# Binder design review: a minibinder for a bacterial YybH family protein

Target, a bacterial YybH family protein: MPANEPEQLHRLFEQAFNAGDLEALMELYEPDAALIPQPGVTVEGSDGIREALRWFLDRRGQISLDTTLSLRVGDLAYLSNRWTLTGGTMPDGSPAALGATTAEVARRQDDGSWLYVIDNAWGDQATA

Starting binder, 64 residues: PKFFIYIFLASKGLNPLKMTAEESKEAALKAIASMKNEEGKKYYLEAYEYAEENGLFELYERLR

The predicted pose of the binder on its target:
């Protein structure tokens, strides 16, 4: 299901993540998009994004995304959500309880759908 | 990926953006040394090494 409005990216992400569907998650990003999976670290392109998303999926938790901002200017949208990941485990087996507020840029495609160009998962924190 | 030292500290209730680099390094090494899960210990030692090589602890301190 494509995102017909920018904020639908948050609903699609939540659904795909909680289903453990890495390929559906990858479809939400432009091939050359950037993801910030941790403050101070940027990964670019499909391979880097896949590796980072795989890590979060491997926690085997549930994620909740609450949209806090959707501002569209033409074919670009500035998005933000508050996300929480719970119910899973960190690599050491301890409980996973993670969350932040994002800062995201999405772009409208030729077919009218929206994809992430920049996904800063830690938008209320420092970045490199 | 071996870059998740910030998330590791956050999972322990710590915020590197409110700590000195020395405090963050010490807290990370202490938490790693106390781990019983050998796979997790190895993972976070590699994450610690990545953070040290790339100046992440010092970055977080500068951004306090």
């Amino acid at each position: 299901m494509p995102a017909n409005e920018p904020e639908q990216l948050h609903r699609l992400f939540e659904q795909a993540f909680n289903a453990g569907d890495l390929e559906a998650l990858m479809e939400l990003y432009e091939p050359d998009a950037a993801l910030i999976p941790q403050p101070g670290v940027t990964v670019e392109g499909s391979d880097g994004i896949r590796e980072a998303l795989r890590w979060f999926l491997d926690r085997r938790g549930q994620i909740s995304l609450d949209t806090t901002l959707s501002l569209r200017v033409g074919d670009l949208a500035y998005l933000s959500n508050r996300w929480t990941l719970t119910g899973g485990t960190m690599p050491d087996g301890s409980p996973a309880a993670l969350g932040a507020t994002t800062a995201e840029v999405a772009r409208r495609q030729d077919d009218g759908s929206w994809l992430y160009v920049i996904d800063n998962a830690w938008g209320d924190q420092a970045t490199a | 990926p071996k870059f998740f030292i910030y998330i590791f500290l956050a999972s322990k209730g710590l915020n590197p953006l409110k700590m000195t680099a020395e405090e963050s390094k010490e807290a990370a090494l202490k938490a790693i040394a106390s781990m019983k899960n050998e796979e997790g210990k190895k993972y976070y030692l590699e994450a610690y090494e990545y953070a040290e090589e790339n100046g992440l602890f010092e970055l977080y301190e500068r951004l306090r």

The site is mostly loops, including the target's Pro37 to Val43, Met90 to Asp92, Trp122 and Gln125, along with helical Glu51, Trp55 and Phe56 and strand residue Leu98. The binder meets it with its N-terminal loop and first helix, plus residues from later loops and the third and fourth helices.

All structures and binding outcomes here are computed from modelled interfaces, not measured. Each round is compared with the reference, the best design up to that point.

## 1. L45R

Versus the starting design, the L45R variant is predicted to be a much weaker binder. Leu45, in the binder's third helix, makes no consistent target contact, yet with arginine the complex cannot be modelled reliably. No lost contact explains this, though a charge here may disturb the binder's own core.

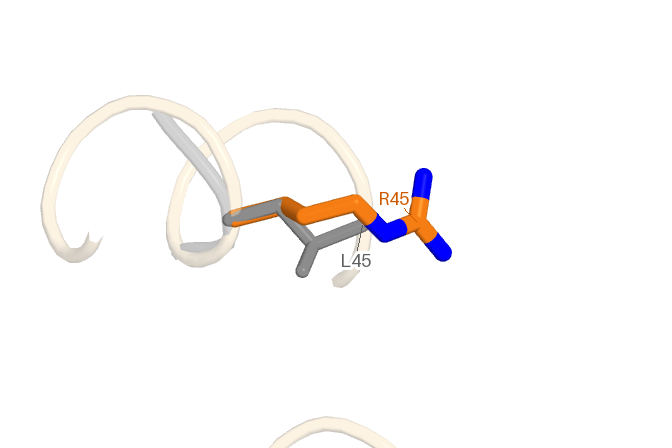
L45R, with the variant laid onto the earlier pose, shows the old side chain in gray and the new in orange; target residues, blue in close-ups, are too distant to appear. Dashes in these pictures mark polar contacts in a single prediction; only those that persist from model to model count as bonds in the text.

## 2. I7V+L59R

If you make I7V+L59R, predicted binding goes up, and this variant becomes the reference. In the first helix, the smaller Val7 keeps the backbone hydrogen bond to the target's Gln38 and still meets Trp55, Leu98 and Trp122, but gives up packing with Gln38 and Phe56. In the fourth helix, Arg59 rests against the target's Gly40, which Leu59 only grazed, and binder Leu56 joins it. This round cannot assign credit to either replacement.

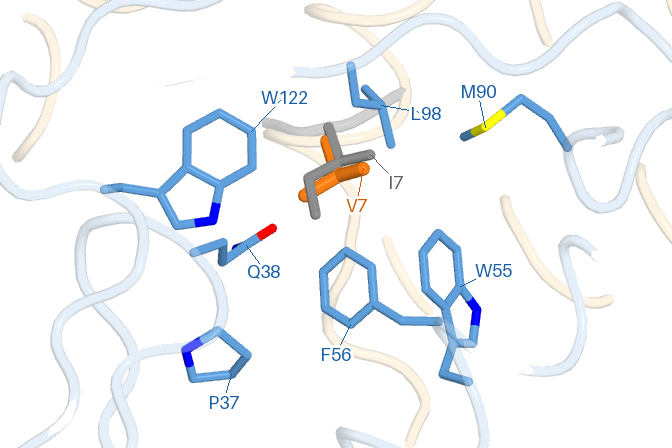
I7V among the target's Gln38, Trp55, Phe56, Leu98 and Trp122.

## 3. F4Y+A10V

Carrying F4Y+A10V, the binder is predicted to be weaker than the reference. Phe4, in the N-terminal loop, lies against the target's Pro37, Trp55 and Phe56; tyrosine trades Phe56 for Gln38. Val10 adds only a faint touch on the target's Leu98, while binder Phe3 loses Pro37, Val41 and Val43. A hydroxyl may suit this nonpolar patch poorly, but Val10 could also be responsible.

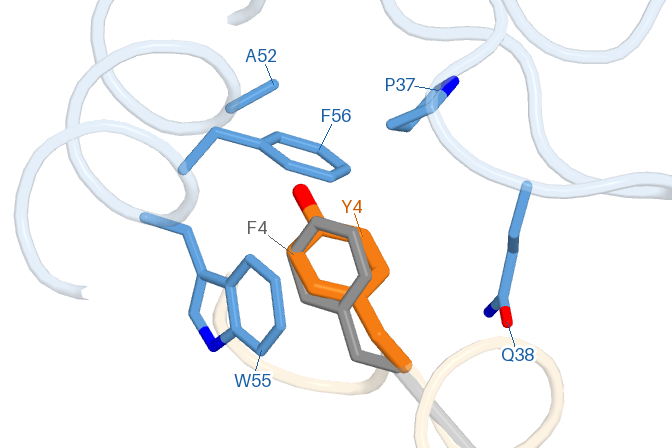
F4Y beside the target's Pro37, Gln38, Trp55 and Phe56.

## 4. V7I

With V7I, predicted affinity stays about where it was, and the reference keeps Val7. Isoleucine recovers packing with the target's Gln38 and Phe56, while binder Leu56 loses Gly40. Either branched hydrophobic side chain seems to fit, so valine alone is unlikely to explain the gain in round 2.

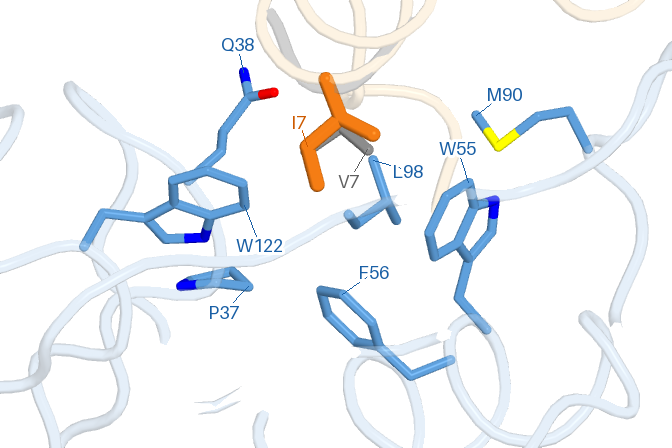
V7I facing the target's Gln38, Trp55, Phe56, Leu98 and Trp122.

## 5. S11F+N37A

The S11F+N37A variant is dropped, as it is predicted to bind far worse. Binder Ser11 touches the target's Met90, and binder Asn37 touches Asp92; after both replacements, no dependable binding arrangement emerges. A bulky ring may crowd the Met90 loop, or alanine may remove support near Asp92. The two effects cannot be separated.

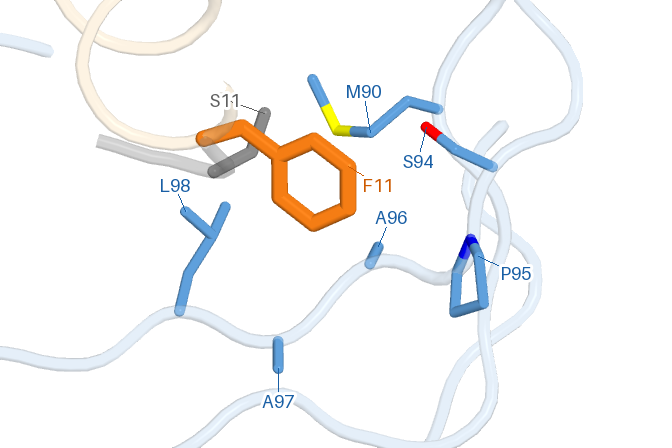
S11F near the target's Met90 and Ser94 to Leu98.

## 6. S11N

Versus the reference, the S11N variant is predicted to be the stronger binder, and it takes over. Asn11 keeps the target's Met90, reaches Leu98 and hydrogen-bonds to the backbone of Pro95 and Ala97. Its amide extends farther than serine's hydroxyl and can both donate and accept hydrogen bonds, which suits an exposed loop backbone. That apparently outweighs the lost salt bridge between binder Lys12 and the target's Asp92.

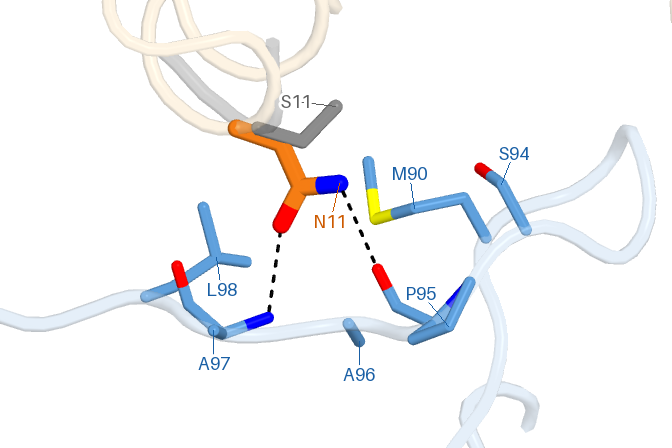
S11N alongside the target's Met90, Pro95, Ala97 and Leu98.

## 7. N37T

If you make N37T, predicted binding goes down. The binder's loop residue Asn37 lies against the target's Asp92, whereas threonine holds no lasting target contact. The shorter, branched side chain probably lacks the reach, so Asn37 stays.

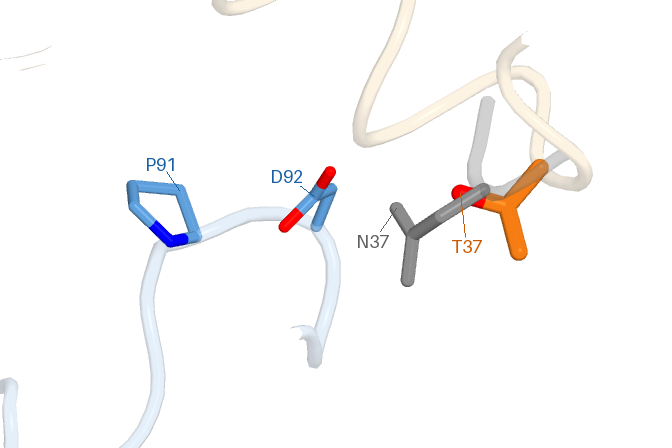
N37T near the target's Pro91 and Asp92.

## 8. F4S

Carrying F4S, the binder is expected to be far weaker than the reference. Serine keeps the target's Trp55 but loses Pro37 and Phe56. Binder Phe3 picks up Glu51, Ala52 and Trp55 and loses its backbone hydrogen bond to Gln38, while binder Pro1 loses Glu51 and Trp55. The Phe4 ring seems both to fill a hydrophobic patch and to position its neighbours.

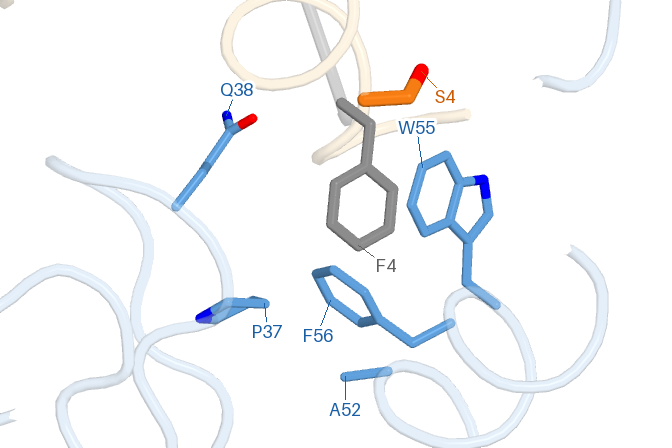
F4S with the target's Pro37, Ala52, Trp55 and Phe56.

## 9. I5L

With I5L, predicted affinity is essentially unchanged, and Ile5 is retained. Both side chains only skim the target's Gln38 from the first helix, so this conservative swap probably has little to disturb. Binder Pro1 loses the target's Trp55 at no evident cost.

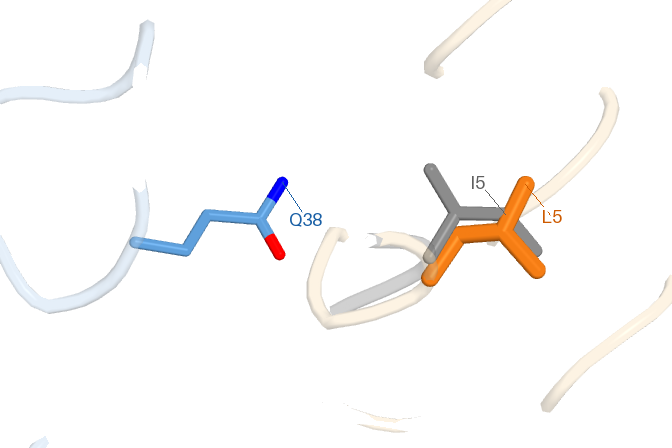
I5L next to the target's Gln38.

## 10. R59L

The R59L variant is kept as the new reference, since it is predicted to bind better. Arg59 hydrogen-bonds to the backbone of the target's Gly40, whereas the restored leucine scarcely reaches that residue. The contacts do not explain the gain. Arginine came in with an improvement in round 2, before Asn11 was present, so the preference here may depend on the surrounding sequence.

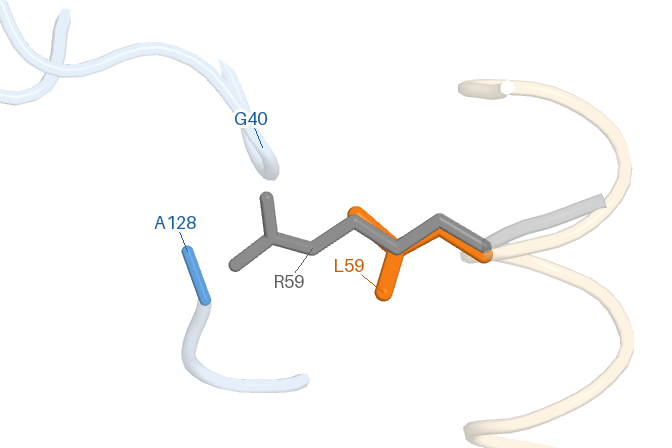
R59L near the target's Gly40 and Ala128.

## 11. F4H

Versus the reference, the F4H variant is predicted to bind much more weakly. Histidine keeps only the target's Trp55, losing Pro37 and Phe56 as serine did. Binder Pro1 also loses Trp55, and Phe3 loses the target's Val43. An aromatic ring is apparently not enough when it is smaller and more polar.

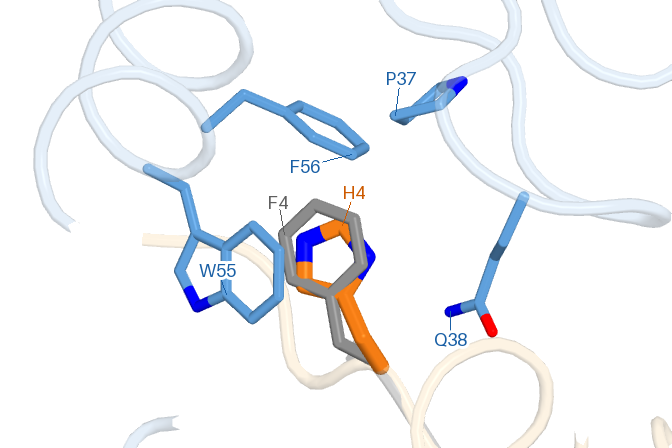
F4H against the target's Pro37, Trp55 and Phe56.

## 12. Y6I

If you make Y6I, predicted binding drops sharply. Tyr6, in the first helix, nestles among the target's Gln38, Pro39 and Trp122, and hydrogen-bonds to Gln38 through its backbone and to Gln125 through its side chain. With isoleucine, the binder has no reliable placement. Losing the ring, the hydroxyl or both could be the cause.

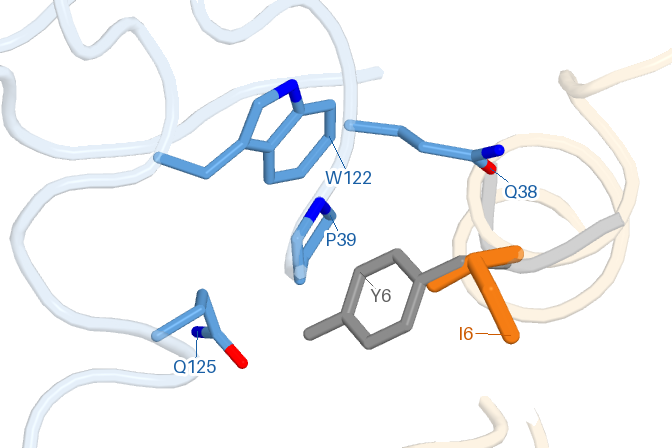
Y6I among the target's Gln38, Pro39, Trp122 and Gln125.

## 13. F8H

Carrying F8H, the binder is predicted to be much weaker than the reference. Either ring at this first-helix position just brushes the target's Met90. The changes appear elsewhere: binder Phe3 loses the target's Pro37 and Val43 and its packing with Gln38, which Phe4 now touches. Phe8 may help hold the binder's N-terminal segment in shape.

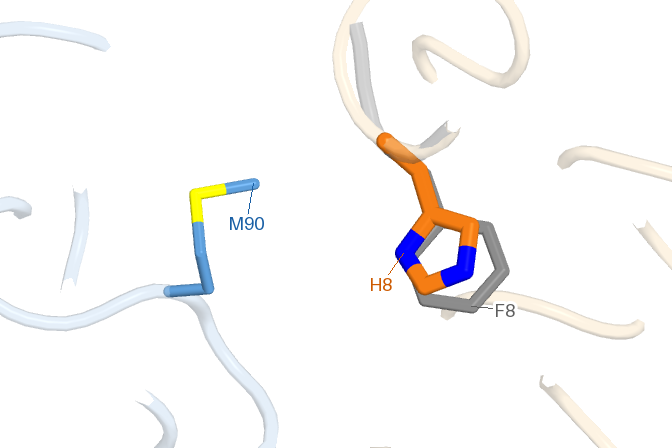
F8H near the target's Met90.

## 14. Y60F

With Y60F, predicted affinity falls steeply. Tyr60, in the fourth helix, rests on the target's Pro39 and hydrogen-bonds to its backbone. Phenylalanine keeps neither interaction, the binder shifts, and its Phe3 and Leu56 lose packing with the target's Gln38 and Gly40, respectively. The hydroxyl probably tethers this helix to the loop.

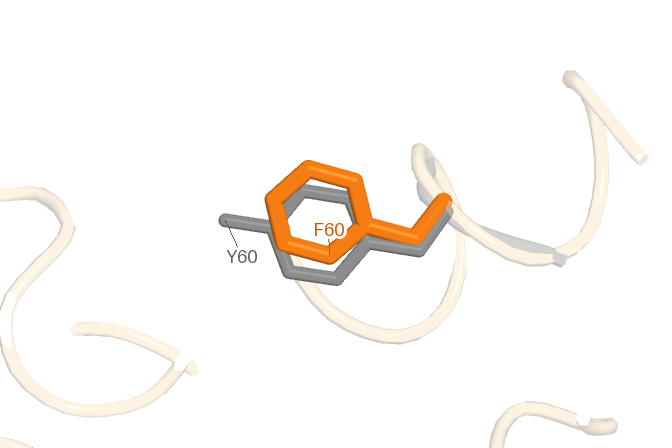
Y60F, with the old binder laid onto the new pose and no target residue near enough to draw.

## 15. N11H

The N11H variant is set aside, with far worse predicted binding. Histidine keeps the target's Met90, Leu98 and the hydrogen bond to Pro95, but loses both the hydrogen bond to Ala97 and a contact that Asn11 makes with Ala96. Binder Phe3 loses packing with Gln38, and the returning salt bridge from binder Lys12 to Asp92 does not compensate. A compact amide seems to match this loop better than a ring.

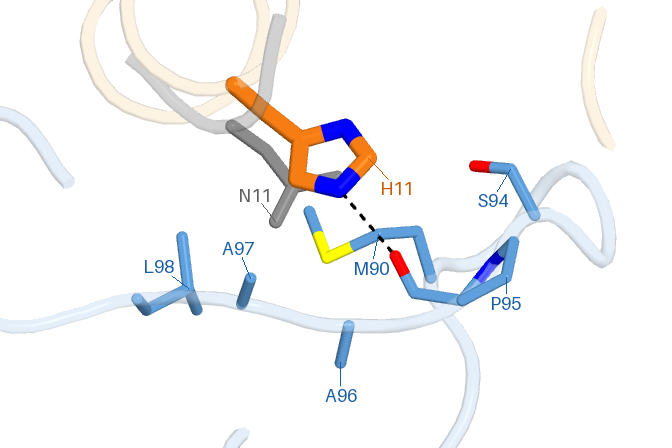
N11H beside the target's Met90 and Pro95 to Leu98.

## 16. Y6L

Versus the reference, the Y6L variant is expected to be a far weaker binder. As with isoleucine, no trustworthy complex is modelled. Leucine branches farther from the backbone and generally suits helices, so isoleucine's shape is unlikely to be the whole problem. Neither offers tyrosine's flat face or its hydroxyl for the target's Gln125.

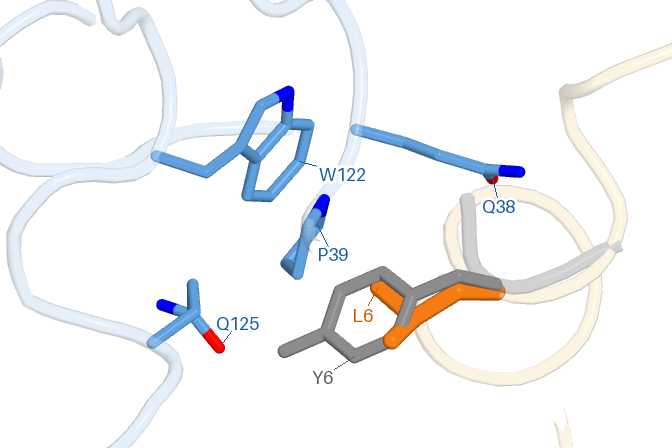
Y6L with the target's Gln38, Pro39, Trp122 and Gln125.

## 17. P1L+Y60W

If you make P1L+Y60W, predicted binding goes down substantially. Leu1 keeps the target's Glu51 and adds a backbone hydrogen bond to it, but trades Trp55 for Ala52. Trp60 still hydrogen-bonds to the Pro39 backbone, though its ring now lies against Gln38. Binder Phe3 loses the target's Pro37 and Gln38, and new contacts from binder Phe4 to Gln38 and Ala10 to Trp122 do not make up for it. Either replacement could be responsible.

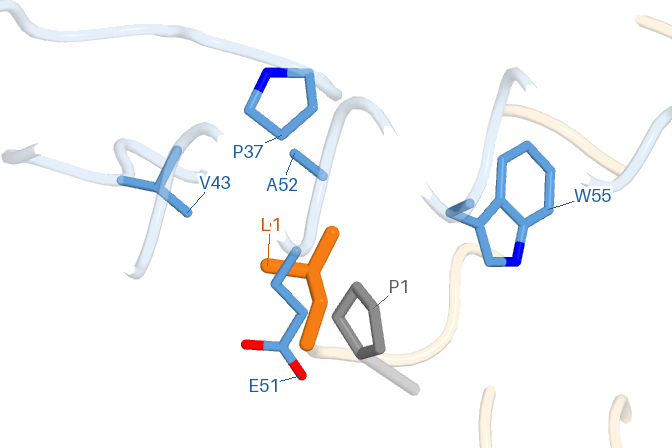
P1L near the target's Glu51, Ala52 and Trp55.

## 18. Y6F

Carrying Y6F, the binder is predicted to be far weaker than the reference. The ring remains, yet the model again cannot place the binder with confidence. Only the hydroxyl is missing, which suggests that it matters greatly, plausibly through its hydrogen bond to the target's Gln125. Isoleucine and leucine lack it too.

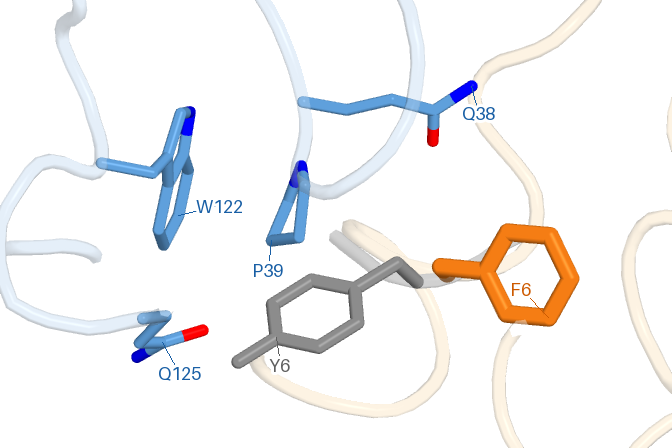
Y6F amid the target's Gln38, Pro39, Trp122 and Gln125.

## 19. F3I+F4W

With F3I+F4W, predicted affinity falls a long way. Ile3 keeps the target's Val41 and the backbone hydrogen bond to Gln38, but no longer covers Pro37, Gln38 or Val43. Trp4 retains the contacts of Phe4 and adds the target's Ala52. Lost coverage at position 3 is a plausible cause, although crowding by tryptophan cannot be excluded.

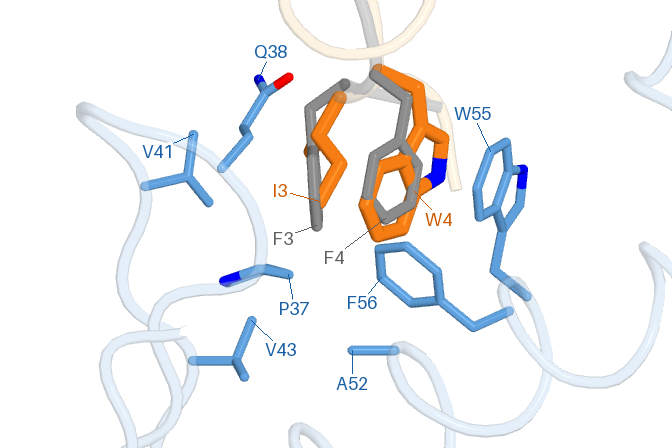
F3I and F4W with the target's Pro37, Gln38, Val41, Val43, Ala52, Trp55 and Phe56.

## The best design and what this target wants

The best design is the reference from round 10, which differs from the start by I7V+S11N. It is predicted to bind far better than the start, with a confidently modelled interface.

Final binder: PKFFIYVFLANKGLNPLKMTAEESKEAALKAIASMKNEEGKKYYLEAYEYAEENGLFELYERLR

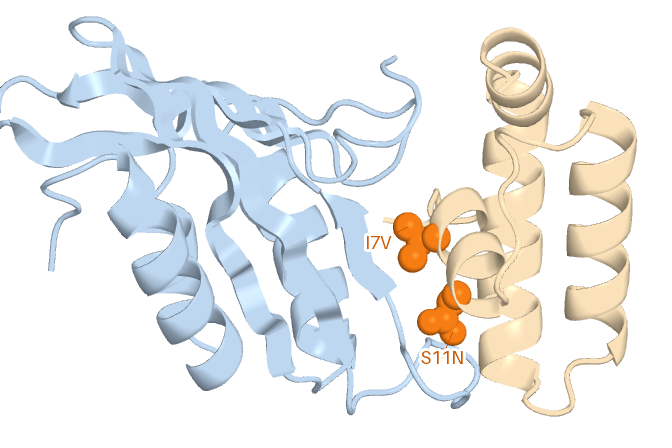
The final complex, with the target in pale blue, the binder in pale orange and the side chains that differ from the start as orange spheres.

The predictions favor a hydrophobic N-terminal anchor: binder Phe3 over the target's Pro37, Val41 and Val43, and Phe4 against Pro37, Trp55 and Phe56. Either valine or isoleucine suits binder position 7, facing the target's Trp55, Leu98 and Trp122. The binder backbone at positions 3, 6 and 7 hydrogen-bonds to the target's Gln38.

Around that anchor, they favor well-placed polar groups. Binder Asn11, the clearest single gain, bonds to the target's backbone at Pro95 and Ala97. Tyr6 and Tyr60 offer hydroxyls to the target's Gln125 and Pro39 backbone, and binder Asn37 reaches Asp92. Position 5 accepts isoleucine or leucine, and leucine is preferred at 59 in the final sequence.

The predictions argue against small or polar side chains at binder position 4, replacing either of those tyrosines with a purely hydrophobic residue, a ring at 11 and threonine at 37. They also favor leaving Phe8 and Leu45 hydrophobic, although these residues have little or no contact with the target.